Target: ANTAR domain-containing protein, from Actinomycetes.

Target sequence: MSSARITALEAEVAGLRKALASRTVIGQATGLIAARKPCTPQQAFQLLVHISQHHNIKLHVAADRLVAAFVHSHLGRPVNPADQVLWDHVNATTANESGDSDDGLAEEVSSTSP

Starting nanobody, numbered sequentially along the chain: EVQLVESGGGVVQPGGSLRLSCAASGFTFSISGMYWYRQAAGIERELIARISPEGDTLYVDSVKGRFTISRDNSENTMYLQMNSLRAEDTGLYYCAALVRPPRTGLYDLYWGQGTLVTVSS

A model of the two together, with the target as the first chain:
């Protein structure tokens, strides 16, 4: 196998691994949102997209930060304040539609504060 | 509409103190998360302190122990007490609030205009 062919295959594998890692963390964040809010996984994903767009960060970065804040809180470790802002935004937004004035989430972050 | 007005910035010597205020109007302050950000020249705007509607606080490491965020829900005002100021604390300080505007229905982060803090000898 030529050196050029090995290099091309290594680049392809690296690209596939990066795409998989991004999809994995997005799925993890989507699942965490859906577990905390009365919403479908599709609605949770749309909320994640909204967070990403509003904060001007890539989707997988928003997902990674939400997962990191959750894990740190769950393990009793210090939470990065910037990551908590993303969870504050998630918790404040109604999950059934990112545009309606639905107050269905009466239990805000205070009842389960990280 | 939504308004956040910062005040209390100024020039101070290293080791000095300043107290910033953020007067809020046009939304329900008592249920909104509130934040202080700062922006130094050539640097991206950074979160420095967070306070929940319930009063739970978080700080970045660079200000922990020196800065204190607080809120007075009866006055619709958030504060930042800044002690032991250093040259690296120089920058524009922004108040931010997590608010749902009446017609859009989405919670978004809204910003004030900023107040300048200069720490210099």
């Amino acid at each position: 196998m030529s050196s050029a062919r090995i290099t091309a295959l290594e680049a392809e594998v690296a690209g596939l691994r990066k795409a998989l890692a991004s999809r994995t963390v997005i799925g993890q964040a989507t699942g965490l949102i859906a577990a905390r809010k009365p919403c479908t996984p599709q609605q949770a994903f749309q909320l994640l997209v909204h967070i990403s767009q509003h904060h001007n960060i890539k989707l997988h970065v928003a997902a990674d930060r939400l997962v990191a804040a959750f894990v740190h809180s769950h393990l009793g470790r210090p939470v990065n304040p910037a990551d908590q802002v993303l969870w504050d935004h998630v918790n404040a937004t109604t999950a059934n539609e990112s545009g309606d004035s639905d107050d269905g989430l009466a239990e805000e972050v205070s009842s389960t504060s990280p | 509409e939504v308004q956040l007005v910062e005040s209390g910035g100024g020039v101070v010597q290293p080791g000095g103190s300043l107290r910033l205020s953020c007067a809020a109007s046009g939304f329900t302050f008592s249920i909104s998360g509130m934040y202080w950000y700062r922006q130094a020249a050539g640097i991206e705007r950074e979160l420095i302190a967070r306070i929940s509607p319930e009063g739970d606080t978080l700080y970045v490491d660079s200000v922990k122990g020196r800065f204190t965020i607080s809120r007075d829900n009866s006055e619709n005002t958030m504060y930042l007490q800044m002690n032991s100021l250093r040259a690296e604390d120089t920058g524009l300080y922004y108040c931010a609030a997590l608010v749902r505007p009446p017609r859009t229905g989405l919670y978004d982060l809204y910003w004030g205009q900023g107040t300048l803090v200069t720490v210099s000898s």

All structures and binding outcomes here are computed predictions, not measurements.

## Variant 1: L98K

If you try L98K in the binder, what do you expect for binding?

Prediction: A decline. In the starting design, our first baseline, L98 of the CDR3 loop rests against target D88, H89 and A92. With lysine there, the binder has no reliable placement. The site probably prefers a nonpolar side chain, despite the nearby acid.

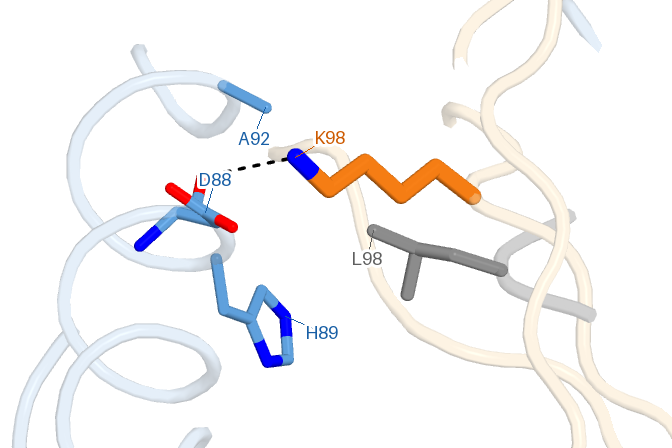
L98K, with the old side chain in gray, the new one in orange, and target D88, H89 and A92 in blue. Only one of the repeated predictions is pictured each time, with dashes for its possible hydrogen bonds; the text follows the consensus of the predictions, so the two can differ.

## Variant 2: R50S

Gain, loss or no change from R50S?

Prediction: Loss. Binder R50, in CDR2, lies against target Q84 and forms a salt bridge with D88. Serine is uncharged and likely too short to reach that helix, and the variant's position on the target becomes uncertain.

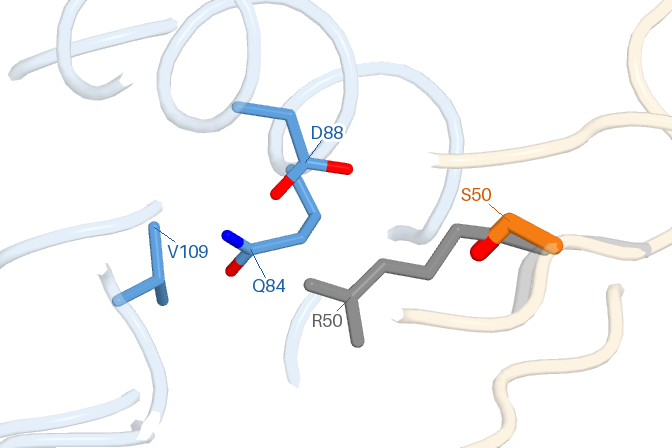
R50S laid onto the baseline pose, with target Q84, D88 and V109.

## Variant 3: P101S

Is P101S a good or a bad idea for binding?

Prediction: A good idea; modelled affinity rises, and the swap joins the baseline. Neither proline nor serine at this CDR3 position makes lasting contact with the target, so contacts do not explain the gain. Removing proline's rigid ring may let the loop settle more easily.

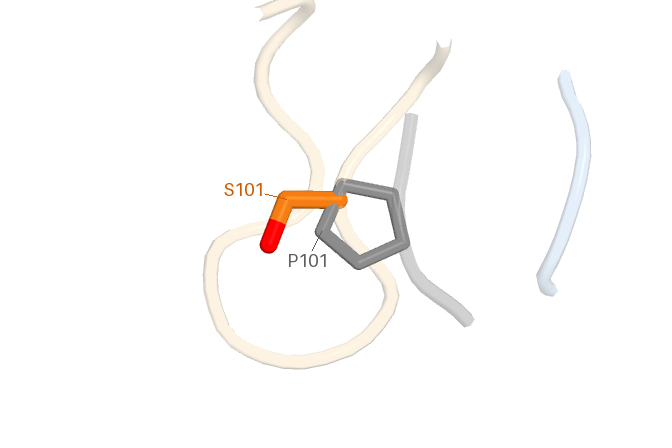
P101S, with no target residue close enough to be drawn.

## Variant 4: L98K

With S101 in place, does L98K make a better or a worse binder?

Prediction: A far worse binder. The swap again removes the leucine that meets target D88, H89 and A92, and no dependable complex emerges. The earlier change in CDR3 does not appear to make room for a charge here.

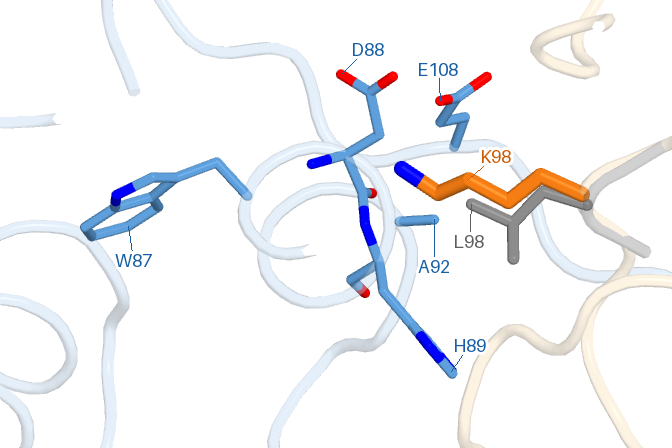
L98K laid onto the baseline pose, with target residues including D88, H89 and A92.

## Variant 5: L109I

Is binding to the target enhanced by L109I?

Prediction: No, diminished. Binder L109, in CDR3, makes a backbone hydrogen bond to target H54, whereas the isoleucine variant cannot be placed with confidence. Isoleucine branches closer to the main chain, which may disturb the shape that bond requires.

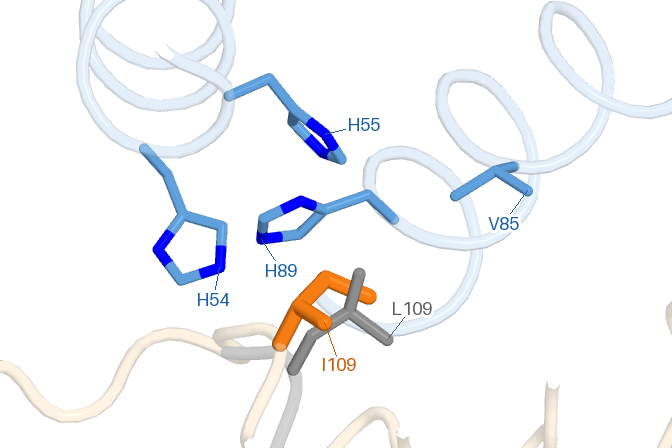
L109I beside target H54, H55, V85 and H89.

## Variant 6: G33R

What outcome would you anticipate from G33R?

Prediction: A decline. Binder G33, in CDR1, has no persistent partner on the target, and arginine leaves the binding arrangement unresolved. No lost contact accounts for this, though a long side chain might crowd the area where binder Y35 meets target D88.

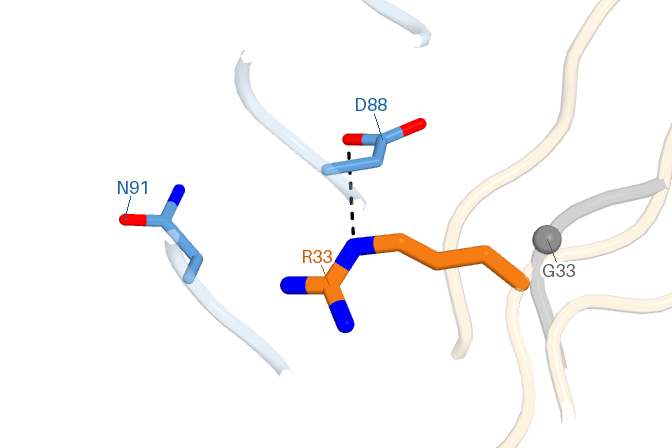
G33R beside target D88 and N91.

## Variant 7: L98D

Gain, loss or no change from L98D?

Prediction: A large loss. Leucine's packing against target D88, H89 and A92 gives way to an uncertain complex. Aspartate may repel D88, but since lysine also fares poorly, losing the nonpolar surface is the likelier common cause.

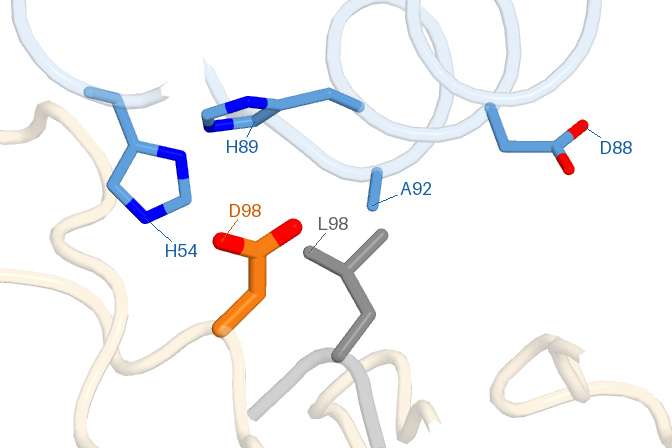
L98D beside target H54, D88, H89 and A92.

## Variant 8: D108T

D108T: good idea or bad idea for binding?

Prediction: Neither, really. Computed binding holds steady, and the baseline keeps D108. This CDR3 aspartate touches target H54 and hydrogen bonds to it. Threonine keeps the touch without the bond, suggesting that the bond adds little.

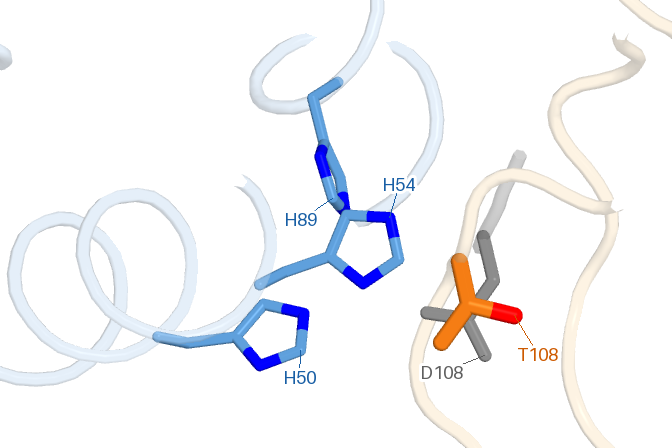
D108T beside target H50, H54 and H89.

## Variant 9: R100K

Does R100K turn this into a better or a worse binder?

Prediction: Neither; it stays comparable, and R100 remains. The CDR3 arginine forms a salt bridge with target E97, while lysine only grazes N96. The bridge seems dispensable, as charge pairs exposed to water often are.

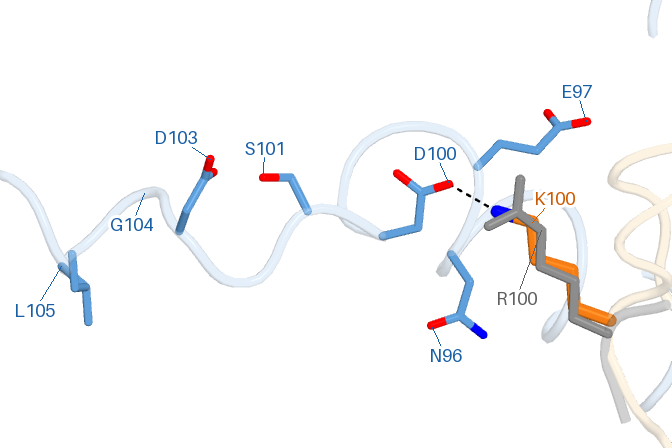
R100K with target residues including N96, E97 and D100.

## Variant 10: Y59D

Does Y59D enhance binding to the target?

Prediction: No, it is essentially unaltered, and the swap is not kept. Tyrosine and aspartate at this CDR2 position both just brush target P81. Although the binder shifts, so marginal a contact probably matters little.

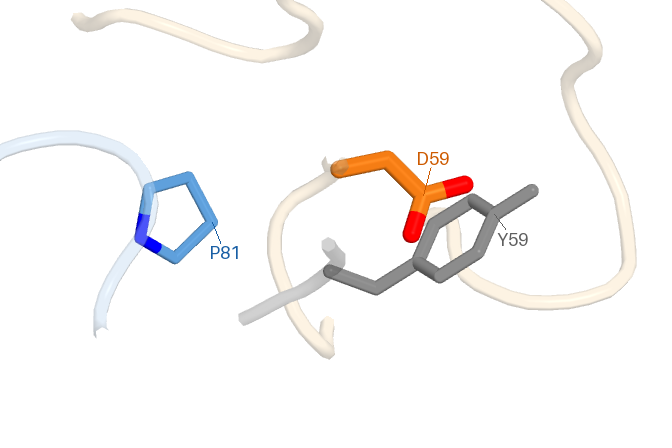
Y59D beside target P81.

## Variant 11: Y107F

If you try Y107F, what do you expect for binding?

Prediction: An improvement, which becomes the baseline. Binder Y107, in CDR3, makes backbone hydrogen bonds to target H50 and H89 and leans on loop residues A92 and T93. Phenylalanine preserves these and also reaches target N96 as the binder repositions. This patch may prefer a ring without the polar hydroxyl.

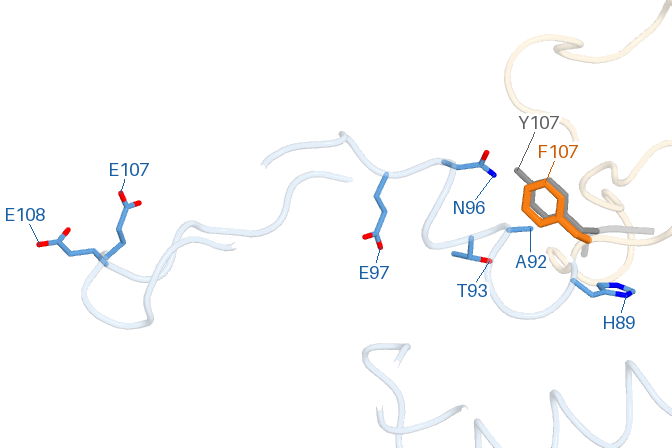
Y107F with target residues including H89, A92, T93 and N96.

## Variant 12: F107K

Gain, loss or no change from F107K?

Prediction: A large loss. Phenylalanine covers target A92, T93 and N96, while lysine yields no trustworthy placement. Lysine could in principle make the same backbone bonds, so the ring probably matters, both for packing and for holding the main chain in position.

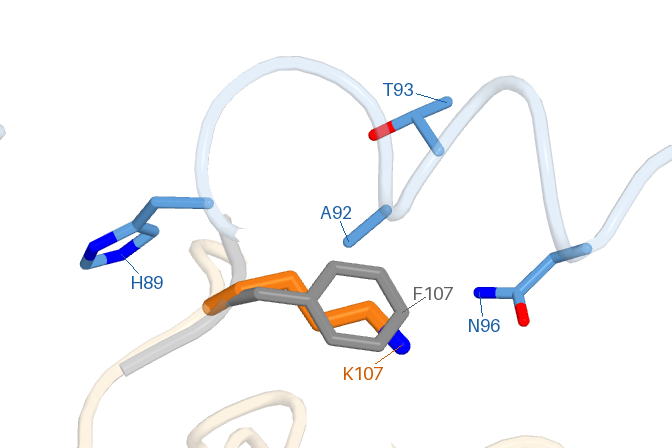
F107K laid onto the baseline pose, with target H89, A92, T93 and N96.

## Variant 13: L106N

Is L106N a good or a bad idea?

Prediction: A bad idea; modelled binding drops. Binder L106, in CDR3, sits against target H50, and so does asparagine. Since the contact survives, the difference may lie in its character, with a polar amide covering the histidine ring less favorably than leucine.

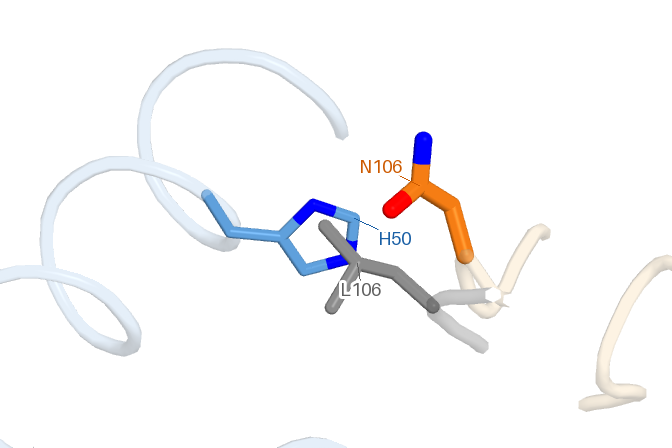
L106N beside target H50, with the old binder laid onto the new pose.

## Variant 14: L106R

Would you judge the binder better or worse with L106R?

Prediction: A worse binder. Arginine still meets target H50, and adds contact with G99 and a salt bridge to D100. However, the binder moves, and its F107 loses touch with target N96. Together with L106N, this suggests that position 106 prefers a nonpolar side chain, even over a new charge pair.

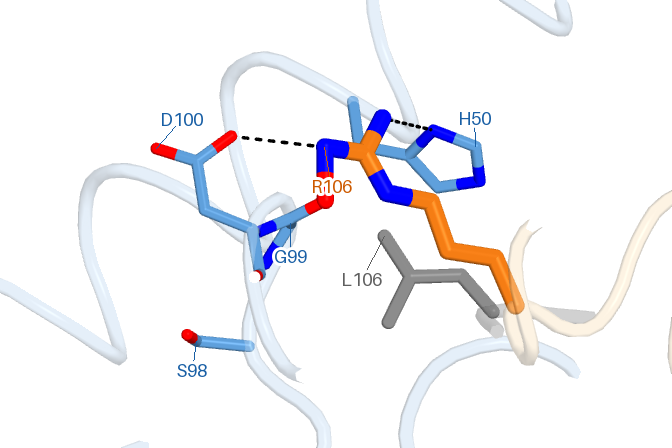
L106R beside target H50, S98, G99 and D100, with the old binder laid onto the new pose.

## Variant 15: L98V

Is binding enhanced by the L98V variant?

Prediction: No, greatly diminished. In this baseline, binder L98 presses on target D88 and H89, and with valine no convincing complex forms. Valine is nonpolar but shorter and branched nearer the backbone, so the site seems to need leucine's reach and shape as well.

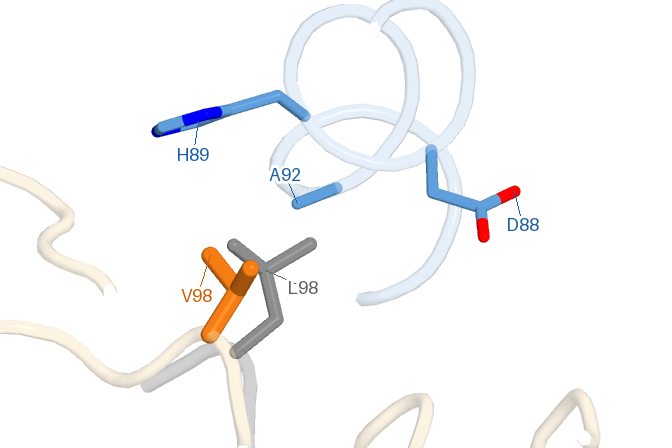
L98V laid onto the baseline pose, with target D88, H89 and A92.

## Variant 16: D108Y

What outcome for binding would you anticipate from D108Y?

Prediction: An improvement, and it is carried forward. In the baseline, binder D108 hydrogen bonds to target H50 and touches H54. Tyrosine instead packs against both histidines. The binder shifts, giving up the packing of its Y35 on target D88 and its F107 on target N96. Because threonine makes little difference in an earlier baseline, the gain probably comes from the broad ring more than from removing the charge.

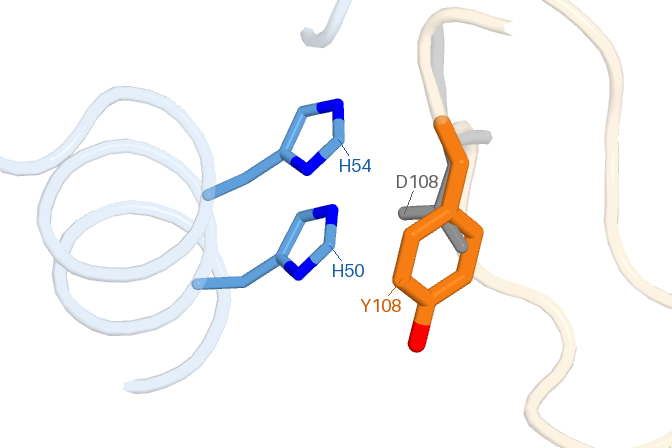
D108Y beside target H50 and H54, with the old binder laid onto the new pose.

## Variant 17: R50S

On this baseline, gain, loss or no change from R50S?

Prediction: A large loss, so R50 stays. The arginine still lies along target Q84 and pairs with D88, and serine again leaves the binder without a reliable position. The gains in CDR3 apparently cannot replace this anchor.

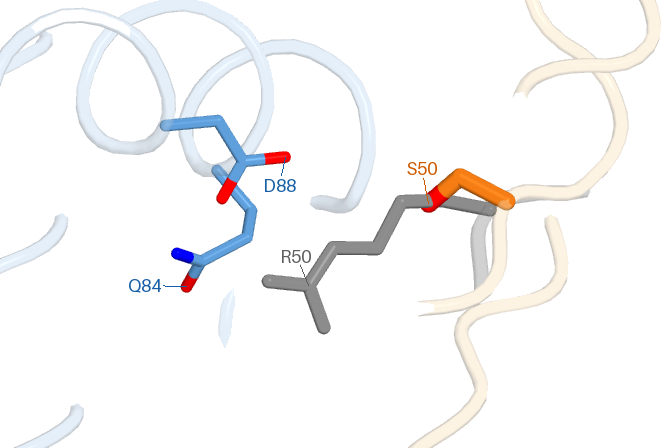
R50S laid onto the baseline pose, with target Q84 and D88.

## The resulting design

The best design is variant 16, which carries P101S/Y107F/D108Y. It is predicted to bind far better than the start, with moderate confidence in its modelled interface.

Final sequence: EVQLVESGGGVVQPGGSLRLSCAASGFTFSISGMYWYRQAAGIERELIARISPEGDTLYVDSVKGRFTISRDNSENTMYLQMNSLRAEDTGLYYCAALVRSPRTGLFYLYWGQGTLVTVSS

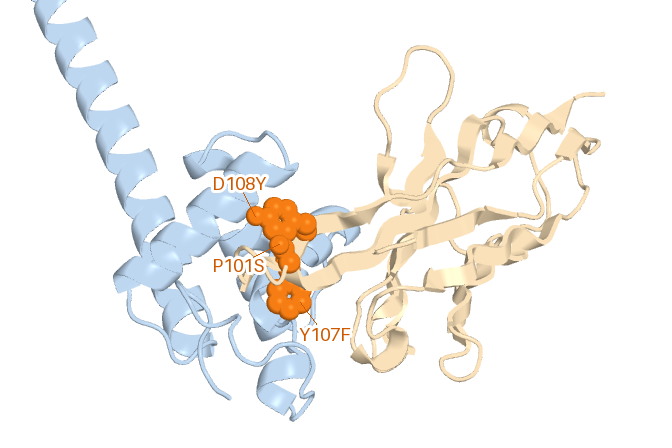
The whole final complex, with the target in pale blue, the binder in pale orange, and side chains that differ from the start as orange spheres.

## What does this target want from a binder?

Around target D88, the predictions favor arginine at binder position 50 for a salt bridge and leucine at 98 for packing. Binder Y35 also hydrogen bonds to D88, while binder L47, L58 and V60 cover the target stretch from P81 to V85, though no variant tests these residues.

Around target H50, H54 and the A92 loop, they favor nonpolar and aromatic side chains in CDR3: leucine at 106, phenylalanine at 107 and tyrosine at 108. Binder F107 and L109 supply backbone hydrogen bonds, and serine is preferred to proline at 101 without any steady contact.

The swaps to avoid, by these predictions, are a charge or valine at binder position 98, serine at 50, lysine at 107, polar side chains at 106, arginine at 33 and isoleucine at 109.